The target is a NIF system FeS cluster assembly NifU C-terminal domain-containing protein from Halobacteria.

Target sequence: MEADTSTTSNRASEDVDALLEEVASFLRRNFPQIAMHGGNAAIQDLDPESGEVWIQLSGACGGCGISPMTTQAIQSRLPMEIDDITEVHIHTV

Starting antibody Fv, numbered sequentially along each chain: VH: QVQLVQSGAEVKKPGSSVKVSCKASGYTFTLYTIHWVRQAPGQGLEWMGIINLLFGNQYYNQRFKGRVTITADESTSTAYMELSSLRSEDTAVYYCARSLVYSGALAYWGQGTLVTVSS VL: DIVMTQTPLSLSVTPGQPASISCRSSQSLQLSKNKYLLHWYLQKPGQSPQLLIYKASNRASGVPDRFSGSGSGTDFTLKISRVEAEDVGVYYCMQNFQNSPTFGQGTKLEIK

Here is the predicted structure of the unmutated complex.
Amino acid sequence: MEADTSTTSNRASEDVDALLEEVASFLRRNFPQIAMHGGNAAIQDLDPESGEVWIQLSGACGGCGISPMTTQAIQSRLPMEIDDITEVHIHTV
Amino acid sequence: QVQLVQSGAEVKKPGSSVKVSCKASGYTFTLYTIHWVRQAPGQGLEWMGIINLLFGNQYYNQRFKGRVTITADESTSTAYMELSSLRSEDTAVYYCARSLVYSGALAYWGQGTLVTVSS
Amino acid sequence: DIVMTQTPLSLSVTPGQPASISCRSSQSLQLSKNKYLLHWYLQKPGQSPQLLIYKASNRASGVPDRFSGSGSGTDFTLKISRVEAEDVGVYYCMQNFQNSPTFGQGTKLEIK
Repeated sequence: MEADTSTTSNRASEDVDALLEEVASFLRRNFPQIAMHGGNAAIQDLDPESGEVWIQLSGACGGCGISPMTTQAIQSRLPMEIDDITEVHIHTV
Repeated sequence: QVQLVQSGAEVKKPGSSVKVSCKASGYTFTLYTIHWVRQAPGQGLEWMGIINLLFGNQYYNQRFKGRVTITADESTSTAYMELSSLRSEDTAVYYCARSLVYSGALAYWGQGTLVTVSS
Repeated sequence: DIVMTQTPLSLSVTPGQPASISCRSSQSLQLSKNKYLLHWYLQKPGQSPQLLIYKASNRASGVPDRFSGSGSGTDFTLKISRVEAEDVGVYYCMQNFQNSPTFGQGTKLEIK
């Protein structure tokens, strides 16, 4: 019966959008090679409470110079650079 | 208030092309994917393709054999879908939709654009 | 492509009675523990589709609690505890587990 549903929903949505913007900006700045080598990446899920993000990688870029180090770098650097991110899951299709 | 507003209905001849626009507002355009989905009269939903503005790439349903081109203009927050070599079976309502970033569900849909292909 | 199979394709329900729609995928849609990339939509007559349930069991904003989703792996169910006249339309499941999303065939719900 109170108006807290509107206020609570708006704040949670804005917090998620802000976190998404930080993750997206990080990925666009730091790892454009995924797209240039014919790969595809998408954020499949973001859990703002746990700070977990799931990133799907797809495409046929096995010989294109994207290394396991790039995947490991995303997994280690993203939580280091974005306080609200604790863990990055890479899912290949 | 996320909104997706599409261009108006079109009547096209076989062999021509159509370009449908989808103007987005109420969110940061580059953070979310835009999907295109069509529905022939009396039929189900058919996914056509996606533009992923995060990495600037597109992915298409191969059933269209390269007849679909999806683009975006970030300065106007507008996505476009162009379907070439139109056939009568391409008569359909064409929708744009924005995903939820953390699930890929299509949470927001445009109003649809009827494209009629007839001689 | 992951094939999505809905049953039944048509459903006629007396108002106030429950309804159940099944969706089966040709392969698992599990992203992680308790995360399934399976979504449900309702298209009311003359309208665009609207999201009902995302990730198998989460109701989208504004969706009444008489709608619920369940399932795991390859087998998913949408339930309506008490069907109302406004629930008429076509229900679709969709997967986005692969980079080429696919829809089920649709289930038309009518009021008897």

All structures and binding outcomes here are computed predictions, not measurements.

## Mutant 1

The substitutions are VL Lys55 to Ile and VL Asn96 to Leu. Lys55 forms a salt bridge with target Asp45, and Asn96 grazes target Gln44. In silico, affinity declines relative to the starting antibody, which remains the working design. Ile55 rests against Asp45 without balancing its charge, and Leu96 finds no stable partner. The lost salt bridge is a likely cause, though neither substitution is tested alone.

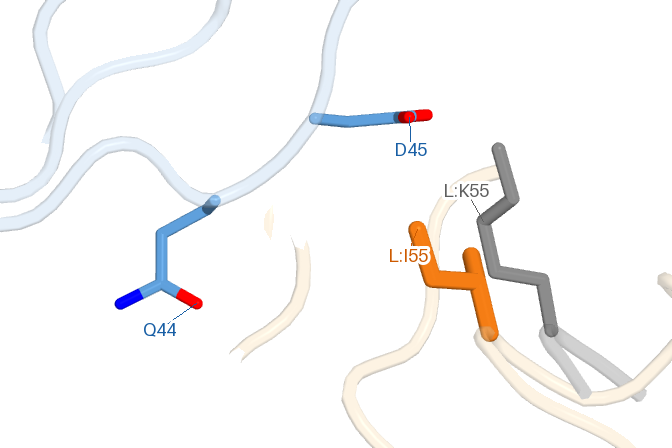
VL Lys55 to Ile near target Gln44 and Asp45, with the old side chain gray, the new one orange and target residues blue. Each close-up shows one of several predicted models, with close polar atoms joined by dashes; the text goes by what most predictions agree on, which may be fewer bonds.

## Mutant 2

This mutant combines VH Asn57 to Ser with VH Val101 to Gln. Asn57 hydrogen-bonds to the target Gly39 backbone, and Val101 lies against target Leu20. Predicted affinity stays near baseline, and neither substitution is kept. The pose shifts, with Ser57 bonding to target Asn40 and Gln101 to target Ser13 and Asp17. These bonds may merely compensate for the contacts they replace.

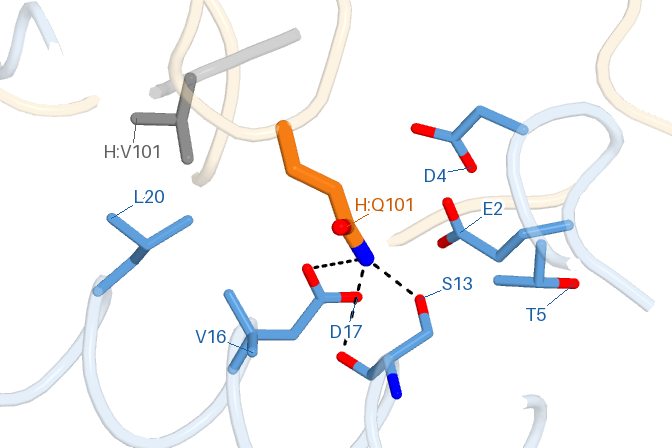
VH Val101 to Gln near target Ser13, Val16, Asp17 and Leu20.

## Mutant 3

VH Leu54 to Asp accompanies VL Asn99 to His. Leu54 contacts target Ala24 and Arg28, and Asn99 hydrogen-bonds to target Ser58. The mutant is predicted to be a far worse binder than the working design and is dropped. No reliable pose emerges, so contacts cannot explain the loss. Burying a charge in place of leucine is one possible cost.

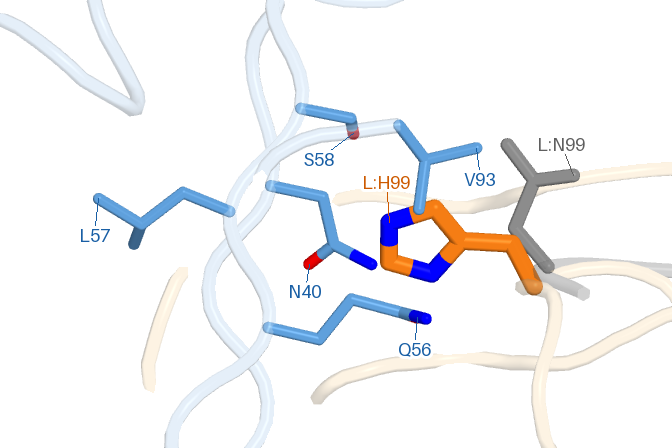
VL Asn99 to His near target Gln56, Ser58 and Val93.

## Mutant 4

The substitutions are VH Phe55 to Tyr and VH Ser103 to Gly. Phe55 sits against target Leu27, Ala35 and Ala41, while Ser103 pairs backbone to backbone with target Gln44. Modelled binding is essentially indistinguishable from that of the working design, which stands. Tyr55 keeps the ring contacts and adds a hydrogen bond to the Leu27 backbone, but Gly103 loses its hold. Gain and loss may cancel.

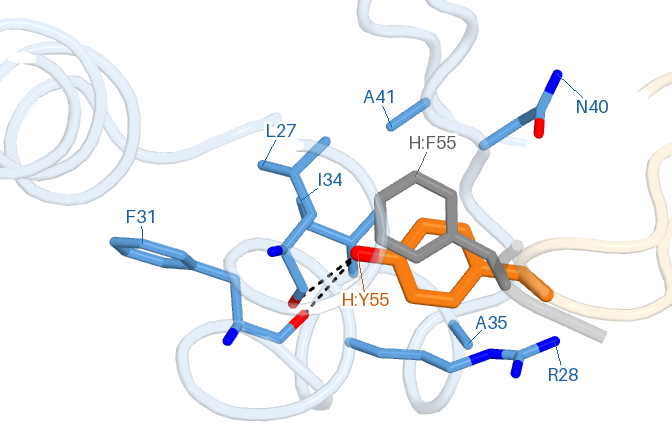
VH Phe55 to Tyr near target Leu27, Ala35 and Ala41.

## Mutant 5

VH Asn52 to Asp is paired with VH Val101 to Pro. Asn52 hydrogen-bonds to the target Ala41 backbone, and Val101 touches target Leu20. Computed affinity falls sharply, and the pair is discarded. The complex is too uncertain to assign contacts. Aspartate lacks asparagine's side-chain hydrogen-bond donor and proline could distort CDR-H3, so either might be responsible.

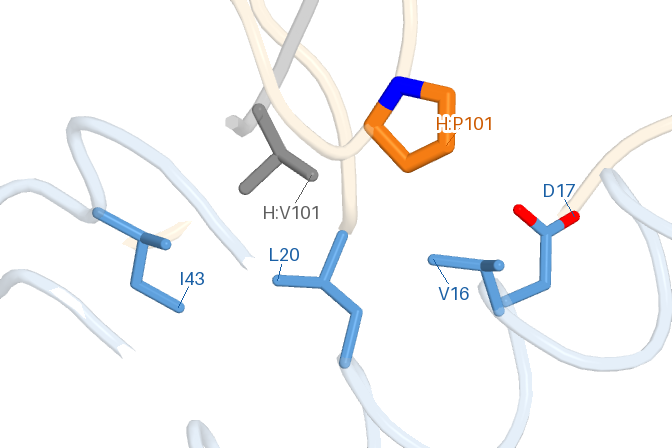
VH Val101 to Pro near target Val16, Asp17, Leu20 and Ile43.

## Mutant 6

This mutant carries VH Leu31 to Ile and VL Ser32 to Gly. Leu31 contacts target Leu20 and Glu21, and Ser32 touches target Trp54. Expected affinity remains about level, leaving the working design unchanged. Ile31 retains only Glu21, and Gly32 makes no lasting contact, suggesting that the lost packing contributes little.

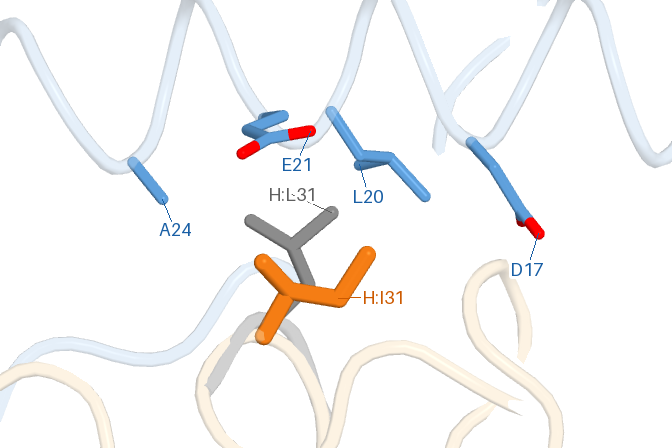
VH Leu31 to Ile near target Leu20 and Glu21.

## Mutant 7

VH Asn57 to Thr replaces the residue bonded to the target Gly39 backbone. The mutant is predicted to be about as good a binder as the working design and is not retained. Thr57 touches target Ala35 and hydrogen-bonds to target Asn40, apparently an even exchange.

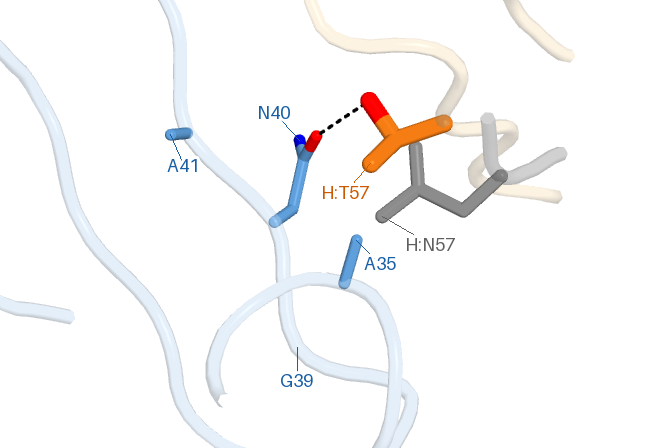
VH Asn57 to Thr near target Ala35, Gly39 and Asn40.

## Mutant 8

VH Leu54 to Trp enlarges the residue lying against target Ala24 and Arg28. Modelled binding is superior, and this mutant becomes the working design. Trp54 spans target Ala24 and Leu27 on a helix and Ala41, Ala42 and Ile43 on a strand, while VH Phe55 gains contact with Arg28. Fuller coverage of this nonpolar patch probably explains the gain.

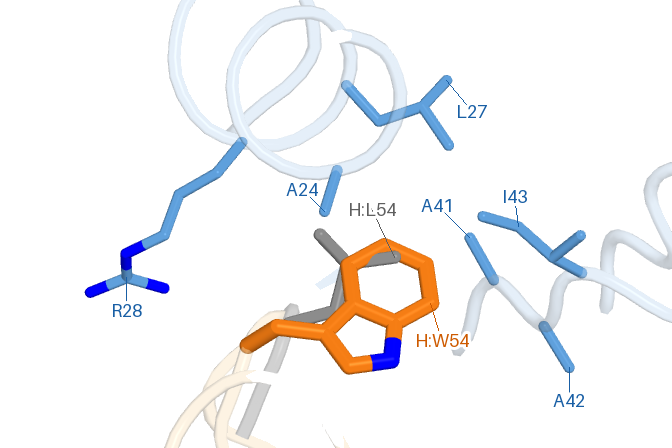
VH Leu54 to Trp near target Ala24, Leu27, Ala41 and Ile43.

## Mutant 9

The substitutions are VH Phe55 to Ser and VH Tyr102 to Trp. Phe55 nestles among target Leu27, Arg28, Ile34, Ala35, Asn40 and Ala41. Tyr102 contacts target Val16, Leu46 and Pro48, and its backbone bonds to that of target Asp45. In silico, affinity declines, and both are dropped. Ser55 keeps only Ala35, while Trp102 lands on target Ala24 and Ala41 through Ile43, and VH Trp54 loses Ile43. Both the missing ring and competition between the tryptophans may contribute.

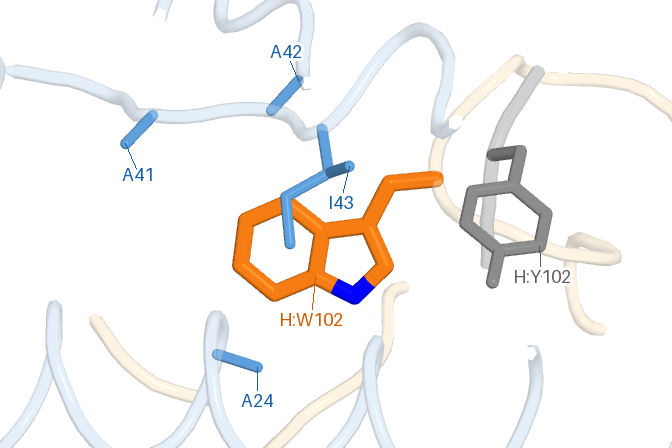
VH Tyr102 to Trp near target Ala24, Ala41, Ala42 and Ile43, with the old binder laid onto the new pose.

## Mutant 10

VH Phe55 to Gln alone replaces the ring seated among target Leu27, Ile34, Ala35 and their neighbors. With the working design as baseline, it lowers predicted affinity and is not kept. Gln55 hydrogen-bonds to the target Gly39 and Ala41 backbones but loses Leu27, Arg28 and Ile34. Polar bonds seem unable to replace aromatic packing here.

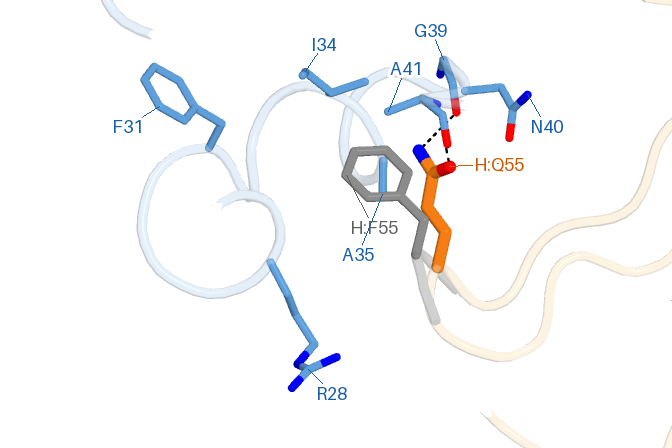
VH Phe55 to Gln near target Ile34, Ala35, Gly39 and Ala41.

## Mutant 11

VH Ser103 to Gly accompanies VH Gly104 to Asn. Ser103 now only brushes target Gln44, and Gly104 has no consistent partner. The mutant is predicted to be a better binder and becomes the working design. Both new residues form backbone hydrogen bonds with the Gln44 backbone. Gly103 also bonds to target Asp45, and Asn104 to the target Ile43 backbone. Moving the flexible glycine may let the loop fit this strand more closely.

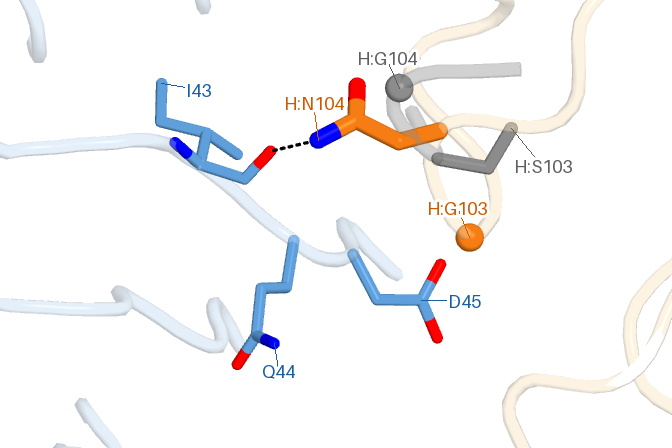
VH Ser103 to Gly and Gly104 to Asn near target Ile43, Gln44 and Asp45.

## Mutant 12

This mutant combines VH Trp54 to Ile with VH Phe55 to Tyr. Trp54 covers the patch between target Ala24 and Ile43, and Phe55 touches target Ile34, Ala35, Asn40 and Ala41. Set against the working design, its computed binding is superior, and both substitutions are carried forward. Ile54 retains target Ala24, Leu27 and Ala41. Tyr55 adds packing against target Leu27 and Arg28 and bonds to the target Leu27 and Phe31 backbones. A smaller neighbor may let tyrosine settle fully, although the two effects are not separated.

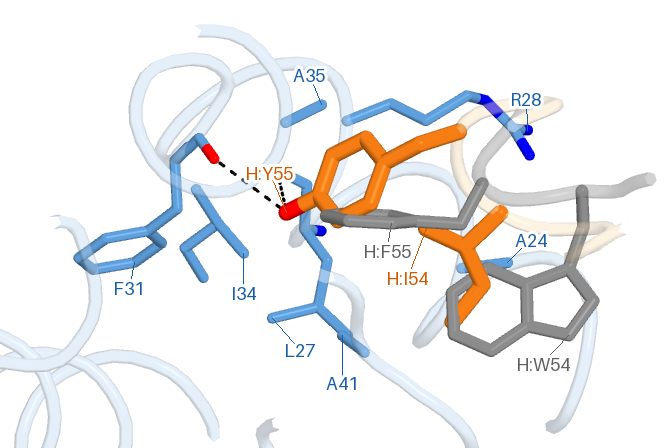
VH Trp54 to Ile and Phe55 to Tyr near target Ala24, Leu27, Phe31 and Ala41.

## Mutant 13

The substitutions are VH Ile54 to Tyr and VH Tyr108 to Asp. Ile54 contacts target Ala24, Leu27 and Ala41, whereas Tyr108 has no persistent target contact. Predicted affinity drops steeply, and the working design stands. Tyr54 reaches target Ile43 but leaves Leu27 and Ala41, and VH Tyr55 loses its bond to Leu27. The adjacent tyrosines may crowd each other, or Asp108, which also lacks a target partner, may unsettle CDR-H3.

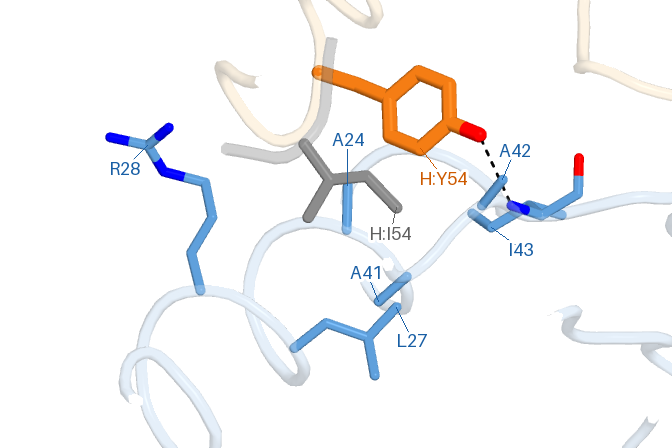
VH Ile54 to Tyr near target Ala24, Leu27, Ala41 and Ile43.

## Mutant 14

VH Asn57 to Thr is paired with VH Asn104 to Arg. Asn57 bonds to target Gly39 and Asn40, and Asn104 to the target Ile43 backbone. The pair keeps modelled affinity near baseline and is not adopted. Thr57 retains a bond to Asn40, and Arg104 lies along target Ile43 and Gln44. Its long side chain may offset the lost hydrogen bonds through packing.

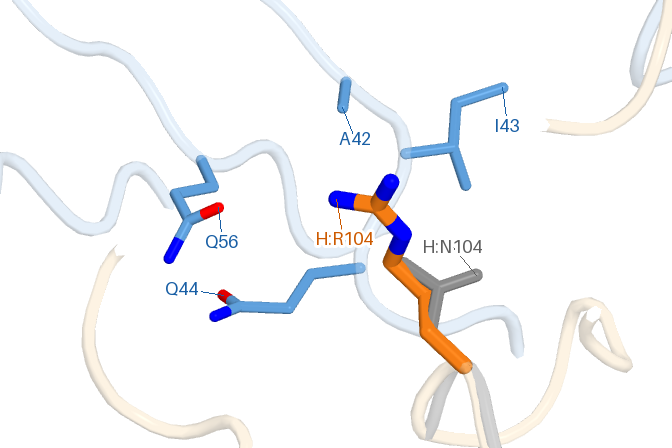
VH Asn104 to Arg near target Ile43 and Gln44.

## Mutant 15

This mutant carries VH Leu53 to Phe and VH Asn57 to Val. Leu53 skims target Arg28, and Asn57 bonds to target Gly39 and Asn40. It is predicted to be a better binder than the working design, and both substitutions are kept. Phe53 still makes only glancing contact, and Val57 rests on Asn40 without hydrogen bonds. VH Ile54 trades target Ala41 for Ile43 and gains a bond from its backbone to Arg28. The direct contacts do not explain the gain, which may reflect a resettling of CDR-H2.

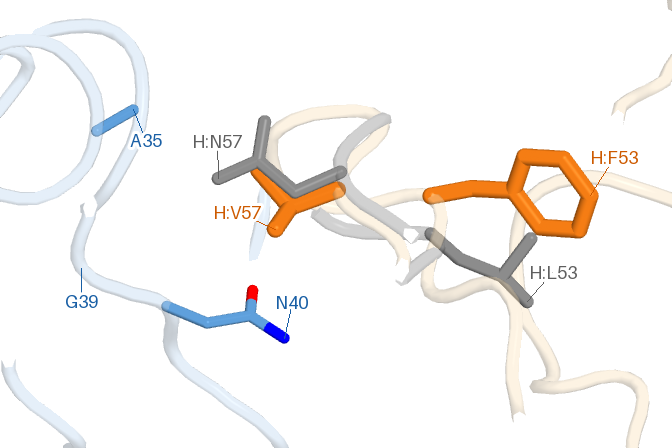
VH Leu53 to Phe and Asn57 to Val, with target Ala35, Gly39 and Asn40.

## Final design and target preferences

Mutant 15 is the best overall and is predicted to bind far better than the starting antibody, with a confidently modelled interface. It carries VH Phe53, Ile54, Tyr55, Val57, Gly103 and Asn104, with VL unchanged.

Final sequence: VH: QVQLVQSGAEVKKPGSSVKVSCKASGYTFTLYTIHWVRQAPGQGLEWMGIINFIYGVQYYNQRFKGRVTITADESTSTAYMELSSLRSEDTAVYYCARSLVYGNALAYWGQGTLVTVSS VL: DIVMTQTPLSLSVTPGQPASISCRSSQSLQLSKNKYLLHWYLQKPGQSPQLLIYKASNRASGVPDRFSGSGSGTDFTLKISRVEAEDVGVYYCMQNFQNSPTFGQGTKLEIK

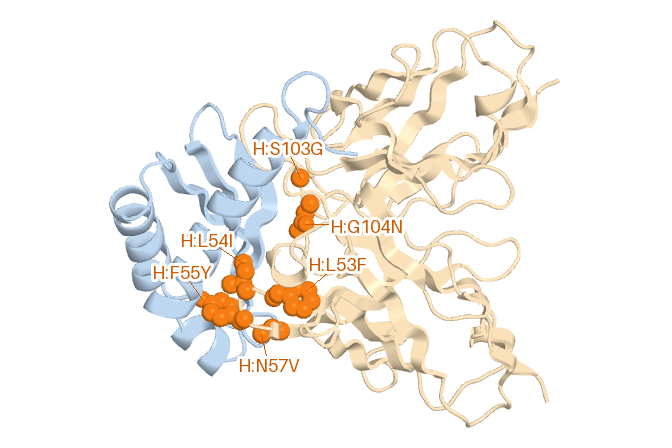
The final complex, with the target pale blue, the binder pale orange and side chains that differ from the start as orange spheres.

The predictions favor a hydrophobic CDR-H2 over the target patch around Ala24, Leu27, Ala35 and Ile43. VH position 55 suits an aromatic ring, and position 54 a nonpolar partner: Trp beside Phe55 or, better, Ile beside Tyr55. VH position 57 tolerates Asn, Ser, Thr or Val. In CDR-H3, the predictions favor Gly103 with Asn104 for backbone pairing at target Gln44, while Val101 and Tyr102 cover target Leu20, Leu46 and Pro48.

They also favor retaining VL Lys35 and Lys55 beside target Asp45, and VH Asn52 against the target Ala41 backbone. They disfavor nonaromatic polar residues at VH position 55, even when hydrogen bonds are gained. Asp at VH position 52, 54 or 108, and VH Tyr54, Pro101 and Trp102, also warrant caution, though each appears only in a double mutant with weaker predicted binding.